Editing an antibody against the small subunit of molybdopterin synthase

The antibody in this story covered a largely helical patch on its target, rich in charged side chains, with a few leucines among them and loops at the edges. The target was the small subunit of molybdopterin synthase from an unclassified Candidatus Bathyarchaeota, possibly just one domain of that protein.

Target sequence: MFDLRVKVKAYATIRDAIGASVEVRLHEGASVKDLLNELTRSHGKSSSERVLDQSGGLLPYVKLLVNGRDIDLLNRLETKLKDGDEVALFPPVGGG

Starting antibody Fv, VH and VL: VH: EVQLAESGGGLVQPGGSLRLSCAASGFTFSSYDMHWVRQVTGNGLEWVSTILSGGITFYSDSVKGRFTVSRENAKNALFLQINGLRAGDTAVYYCAREVEGETDYIDLWGRGTLVTVSS VL: DIQMTQSPSSLSASLGDRVTITCRASQTVRNYLNWYQQKPGKAPKLLIYGASNLHIGVPSRFSGSGSGTDFTLTISSLQPEDFATYYCQQIYNIWSRTFGQGTRLEIK

Predicted complex (target, then binder):
């Protein structure tokens, strides 16, 4: 099966959990949801608490960008990834 | 003794509701991810819902919006609120414990509780 | 969701036979593949986790193999207590834990 290779850059407290930069291999047709699954499997299930809310959605202030574009402007967690995509994760920052 | 015991099943009319409970004993309940799995008589196993030890919940598409999983760690209890019941929800409902090892797996199941949705 | 397809759906076999059951995932589950045994009226029982690791107390005639999308459960020499229904399950995807449809193993 053909694998996608996606580079993940993490910032602030997410960086502490998964490191500043990590390459993730995914199946063809993979989405952002699949990427988050692989990150969780690589770093322990507790790491999901830093990016997911209690309903399994992305935490309100966590930003996830695919090639610089916010997934809120795309298909959110169902946004499809391509080989060579770069994903940036920003944690909640202060401010209500 | 390490065990899980489900209760709260019964006969209910379509559109009705039930609250299923699962009592855990003999282990540190708060440390484990927990699942609900159901089985229609004579048919296969169907995953229903998961609640992580930290409280994050997941649902199968067939129950999303109708079922709510919760846990009360102080009471060693897992719950499933099942609303908007349909004929297709008739099944034995199991609670199950997931163990985190090199990979994850379910090593402990309850005996199940029967939910019957009448016509 | 990741779909899990078992083959065959049912089979008949004699004591002492070697039996092979397959499980295919619609996308990679790496080695997060478990096998369960279930007898009528009873809860499922874990046999194999991580595709190939025998759970404690499971007889060595059971073995599992595979990774990614294709997995196999083998019983090397059937015993009377092995007649049951067998399920694979992927537990890789944190959003869903899907089971195969089951394989009913019957006495010939």

Numbering runs sequentially along each chain, without a standard antibody scheme. Antibody residues carry the label VH or VL, and all others belong to the target. The helical part of the patch included Lys33, Asn37, Glu38, Arg41, Lys45 and Glu49, while Leu52 and Gln54 lay in a neighbouring loop.

Every structure and outcome here was computed, and none was confirmed by experiment. At each step, a script edited the best design so far, called the parent, and the variant was compared with it.

Step 1. Three edits came together: VH Leu52→Phe and VH Thr57→Ile in CDR-H2, and VL Trp95→Ile in CDR-L3. VH Leu52 had only grazed Ser48, and VH Thr57 had hydrogen-bonded to the backbone of Gln54. VL Trp95 had rested against Lys33, Leu36, Asn37 and Leu52, with a hydrogen bond to the Gly56 backbone. Computed binding went down, and the parent stayed. The variant had no reliable placement on the target. Losing the broad indole ring was a plausible cause, though the edits could not be separated.

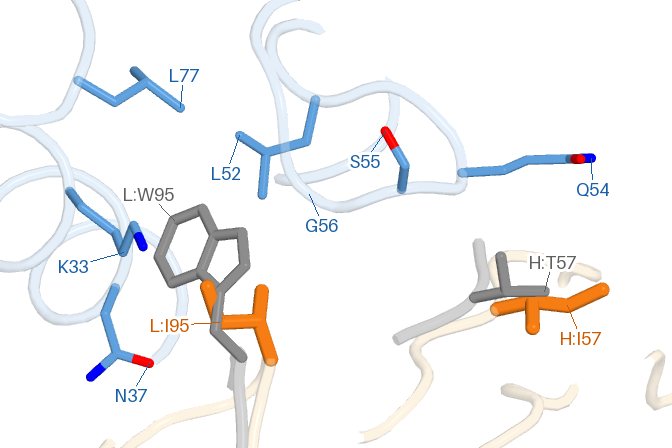
VL Trp95→Ile and VH Thr57→Ile near target Lys33, Asn37, Leu52 and Gln54, with old side chains in gray, new ones in orange and target residues in blue. These views use one predicted model apiece and draw its polar contacts as dashes; only those that persist from model to model count as bonds in the text.

Step 2. VH Ile56→Thr changed a CDR-H2 residue that lay against Glu49 and Gln54, while VL Asn93→Glu changed a CDR-L3 residue that just brushed Asn37. The pair lowered computed binding and was dropped. With the docking uncertain, no new contacts could be read. Threonine may have offered too little nonpolar surface, or the added negative charge may have been unwelcome near Glu38.

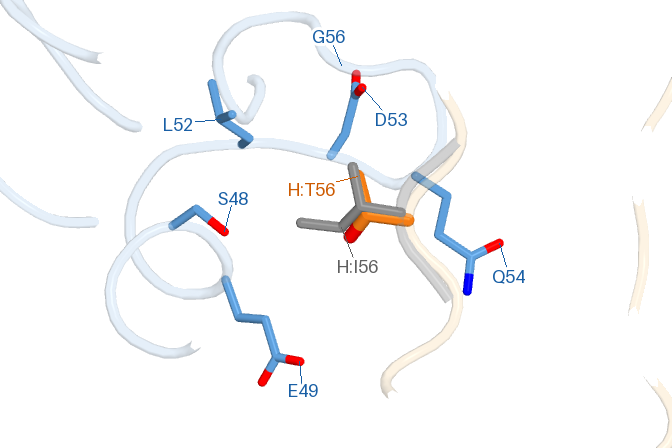
VH Ile56→Thr, overlaid on the parent's pose, with target Glu49, Leu52 and Gln54.

Step 3. In CDR-L1, VL Arg30→Tyr replaced the salt-bridge partner of Glu38. Down went computed binding, leaving the parent in place and the variant without a convincing pose. Tyrosine can donate a hydrogen bond but has no positive charge, which suggested that the charge pairing mattered.

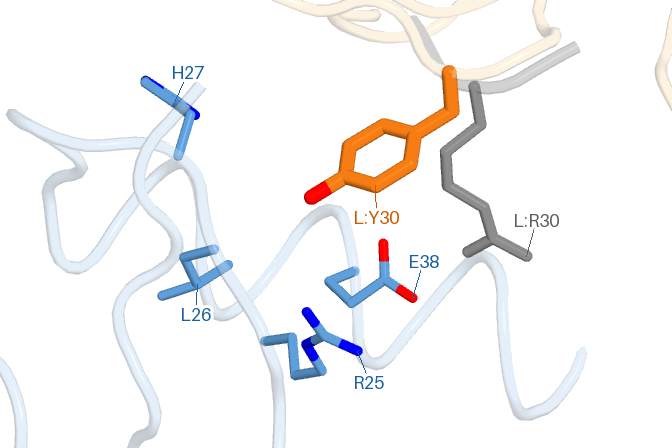
VL Arg30→Tyr, overlaid on the parent's pose, with target Arg25, His27 and Glu38.

Step 4. VL Trp95→Tyr put a different aromatic in place of the ring that spanned Lys33, Leu36, Asn37 and Leu52. Computed binding fell, and the tryptophan was retained. The variant's position on the target was unresolved. Tyrosine, like isoleucine, is smaller than tryptophan and lacks its ring NH, so this site probably needed the indole's particular size and hydrogen-bonding geometry.

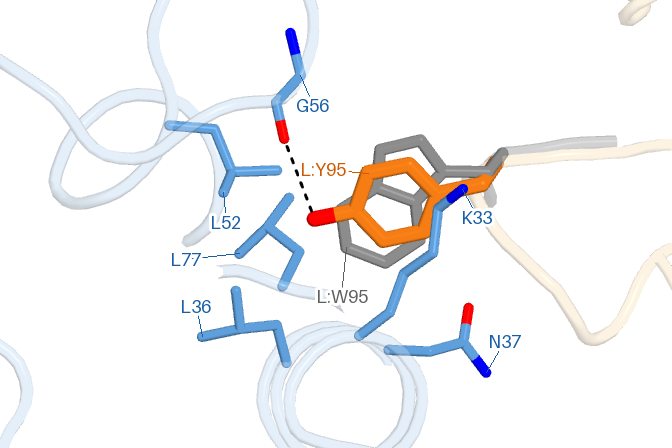
VL Trp95→Tyr beside target Lys33, Leu36, Asn37 and Leu52.

Step 5. VH Asp33, in CDR-H1, had formed a salt bridge with Lys45, and the edit was VH Asp33→Trp. The result was a drop in computed binding, so the parent stood. No dependable complex emerged. An aromatic ring can interact favourably with a lysine, but here it apparently could not substitute for a compact negative charge.

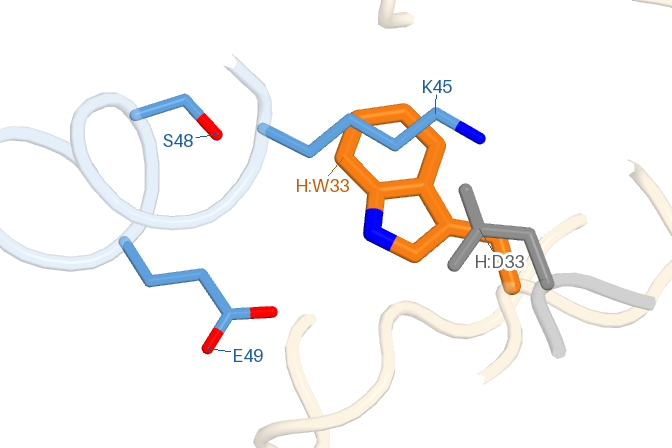
VH Asp33→Trp with target Lys45, Ser48 and Glu49.

Step 6. VH Gly54→Met in CDR-H2 was paired with VL Ile91→Val in CDR-L3. The glycine had made only glancing contact with Glu49, and the isoleucine had hydrogen-bonded to Arg41 through its backbone. Computed binding declined, and neither edit was kept. The model could not place this variant with confidence. Valine has the same backbone groups as isoleucine, so suspicion fell more naturally on the methionine.

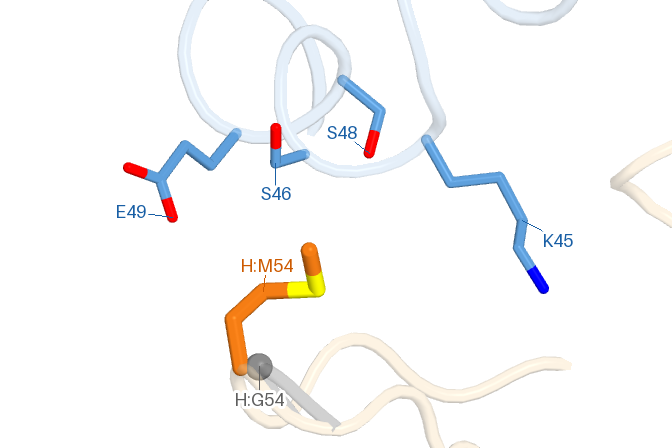
VH Gly54→Met near target Lys45, Ser48 and Glu49.

Step 7. VH Gly54→Met was then made alone, at the same spot beside Glu49. It sent computed binding down and was discarded. The pose was again uncertain, so the methionine was enough to cause a loss without the VL edit. Glycine allows backbone angles that other residues resist, and the loop may have needed that freedom, or simply had no room for a long side chain.

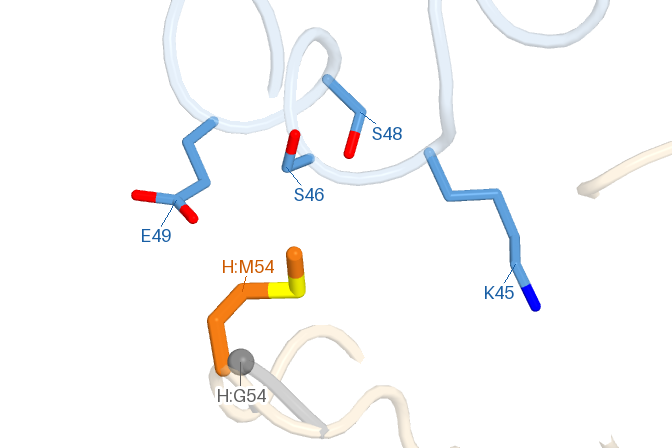
VH Gly54→Met as a single edit, with target Lys45, Ser46, Ser48 and Glu49.

Step 8. CDR-H2 received VH Leu52→Phe, at the position skimming Ser48, and VH Ile56→Leu, at the one touching Glu49 and Gln54. Computed binding went up, and this variant became the parent. VH Phe52 lay against Lys45, while VH Leu56 spread across Ser48, Glu49, Leu52, Asp53 and Gln54. VL Trp95 moved its hydrogen bond from the Gly56 backbone to that of Lys33 and traded contact with Asn37 for Leu77, and VH Phe58 lost touch with Gly56. Fuller packing on the helix and adjoining loop was the likely benefit, though neither edit could claim it alone.

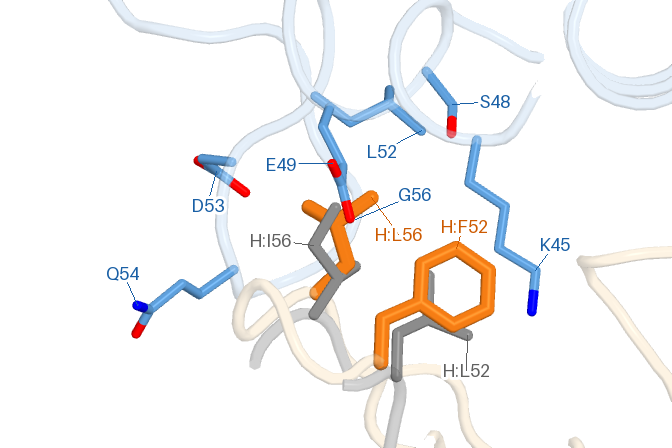
VH Ile56→Leu and VH Leu52→Phe with target Lys45, Ser48, Glu49, Leu52 and Gln54.

Step 9. VH Asp104→Thr, in CDR-H3, removed a charge that had paired with both Arg41 and Lys45. Computed binding rose, and the threonine was carried forward. It made only faint contact with Arg41. VH Glu98 also lost its salt bridge with Lys45, VH Leu56 left Asp53, and VL Trp95 left Leu77. The contacts did not explain this gain. One possibility is that the aspartate's salt bridges had never repaid the cost of stripping water from its charge.

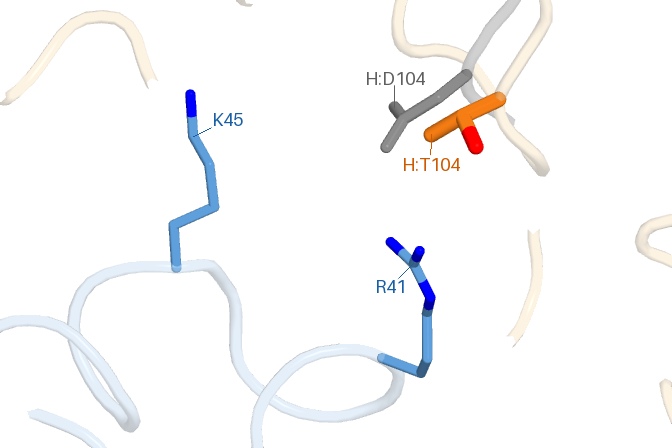
VH Asp104→Thr with target Arg41 and Lys45.

Step 10. VH Asp33→His altered the CDR-H1 residue that now both leaned on Lys45 and formed a salt bridge with it. Computed binding fell steeply, so the aspartate stayed. The variant found no trustworthy pose. Histidine and tryptophan both add a ring and remove the negative charge, and their shared result suggested that Lys45 needed a small acidic partner at this position.

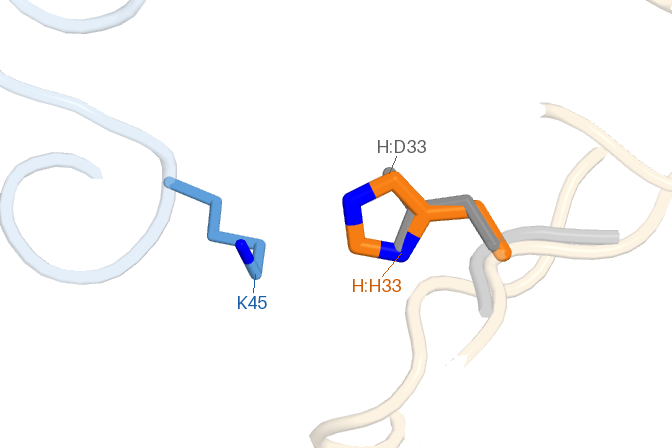
VH Asp33→His next to target Lys45.

Step 11. VH Thr57→Pro went into CDR-H2, where the threonine had been hydrogen-bonded to the Gln54 backbone, partly through its own main chain. Computed binding climbed sharply, making this the new parent. The proline gave up that bonding and nestled against Gln54. Nearby, the VH Gly55 backbone gained a hydrogen bond to Gln54, and VH Phe58 settled against Leu52. Proline restricts backbone rotation, so it may have held the loop in a shape that served its neighbours.

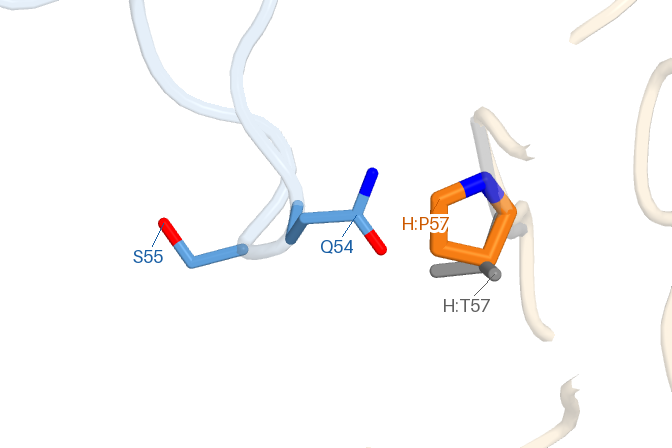
VH Thr57→Pro with target Gln54 and Ser55.

Step 12. This step combined VH Leu56→Val, VL Asn93→Ile and VL Trp95→Tyr. VH Leu56 had covered Ser48, Glu49 and Leu52, and VL Asn93 had sat at the fringe of Asn37 and Arg41. VL Trp95 had touched Lys33, Leu36 and Leu52 while bonding to the Lys33 backbone. A large drop in computed binding followed, and the parent was kept. No credible docking remained. The tyrosine had already been unfavourable alone, and the shorter valine may have compounded the loss of packing around Leu52.

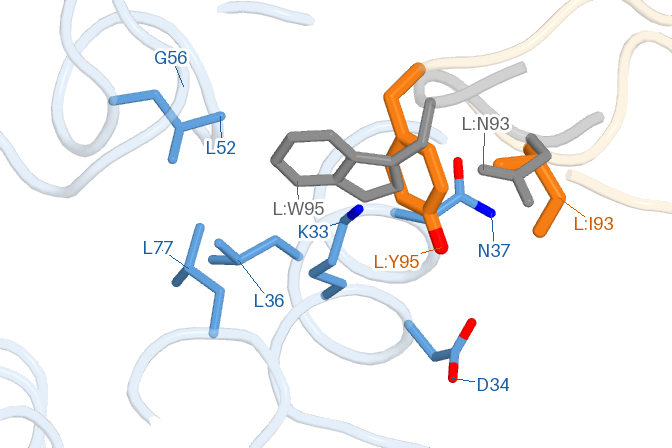
VL Trp95→Tyr and VL Asn93→Ile, overlaid on the parent's pose, with target Lys33, Leu36, Asn37 and Leu52.

Step 13. The edits were VH Ser53→Asn in CDR-H2, VL Tyr32→Pro in CDR-L1 and VL Ile91→Asn in CDR-L3. The serine had hydrogen-bonded to Lys45, the tyrosine had lain against Arg41, and the isoleucine's backbone had bonded to Arg41. Together they raised computed binding, and all three entered the parent. Each asparagine preserved its predecessor's hydrogen bond, while the proline had no lasting contact with the target. VL Thr28 and VL Arg30 now reached Phe2, and VL Arg30 also bonded to the Arg25 backbone. A reshaped CDR-L1 could account for this, but no edit was tested separately.

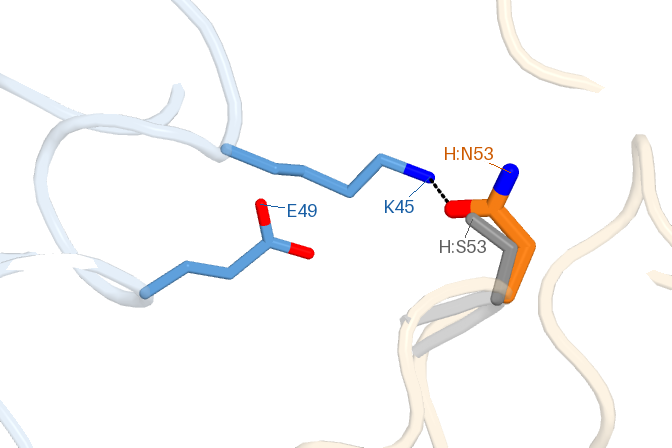
VH Ser53→Asn with target Lys45 and Glu49.

Step 14. CDR-H2 took VH Gly55→Lys, VH Leu56→Pro and VH Phe58→Ile. The glycine's backbone had bonded to Gln54, the leucine had lain across Ser48, Glu49 and Leu52, and the phenylalanine had pressed on Leu52. Computed binding plunged, and the set was rejected. The variant could not be positioned reliably. The edits probably disturbed both the loop's shape and its nonpolar cover over Leu52, in unknown proportions.

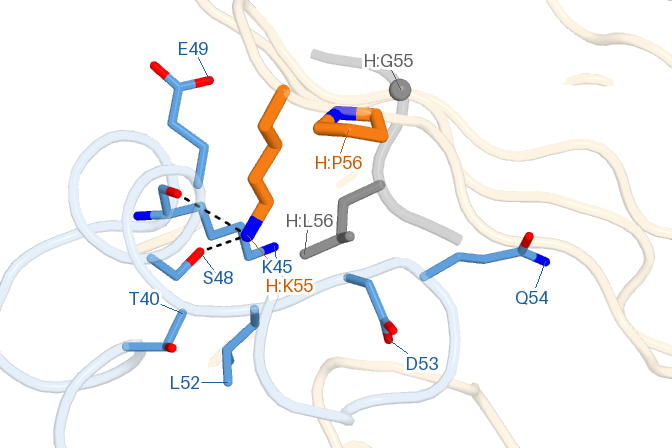
VH Leu56→Pro and VH Gly55→Lys with target Ser48, Glu49, Leu52 and Gln54.

Step 15. VH Pro57→Thr restored the original residue where proline had been resting against Gln54. Computed binding went down, so the proline remained. Threonine recovered a hydrogen bond to the Gln54 backbone, but VH Phe58 lost its contact with Leu52. This mirrored step 11 and supported the idea that loop shape counted for more than the threonine's hydrogen bonding.

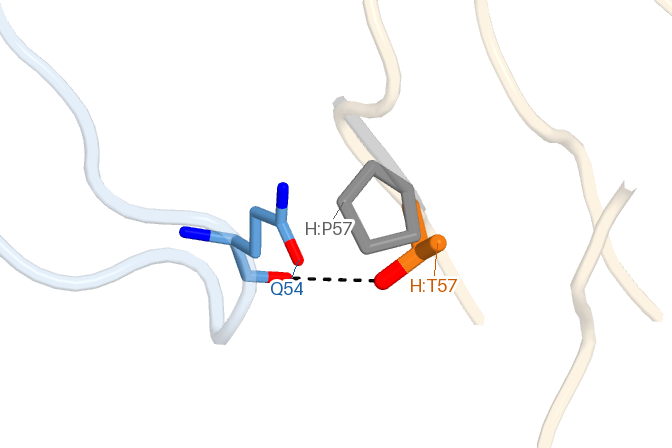
VH Pro57→Thr beside target Gln54.

The best design overall came from step 13, with a confidently modelled interface and computed binding far above the starting antibody's. It carried VH Leu52→Phe, VH Ser53→Asn, VH Ile56→Leu, VH Thr57→Pro, VH Asp104→Thr, VL Tyr32→Pro and VL Ile91→Asn.

Final antibody Fv: VH: EVQLAESGGGLVQPGGSLRLSCAASGFTFSSYDMHWVRQVTGNGLEWVSTIFNGGLPFYSDSVKGRFTVSRENAKNALFLQINGLRAGDTAVYYCAREVEGETTYIDLWGRGTLVTVSS VL: DIQMTQSPSSLSASLGDRVTITCRASQTVRNPLNWYQQKPGKAPKLLIYGASNLHIGVPSRFSGSGSGTDFTLTISSLQPEDFATYYCQQNYNIWSRTFGQGTRLEIK

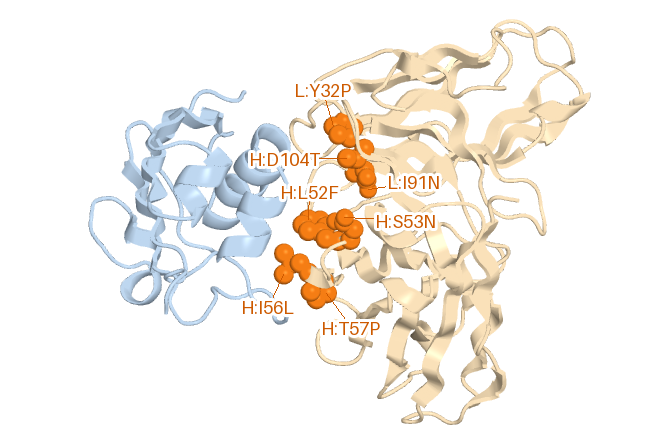
The whole final complex, with the target in pale blue, the antibody in pale orange and the side chains that differ from the start as orange spheres.

What did this target want from a binder? The predictions favoured specific charge partners: aspartate at VH 33 for Lys45, and arginine at VL 30 for Glu38. In the final model, Lys45 was also attended by VH Phe52, VH Asn53 and VH Glu100, while Arg41 was held by backbone hydrogen bonds from VL Asn91 and VL Tyr92. Not every salt bridge helped, since neutral threonine was preferred to aspartate at VH 104.

The predictions also favoured generous nonpolar cover around the target's Leu52, supplied by tryptophan at VL 95, leucine at VH 56 and phenylalanine at VH 58, in a CDR-H2 with glycine at VH 54 and proline at VH 57. They argued against a smaller side chain at VL 95, a ring at VH 33, loss of the charge at VL 30 and bulk at VH 54. Shortening VH 56 also looked risky, although that was only ever tried alongside other edits.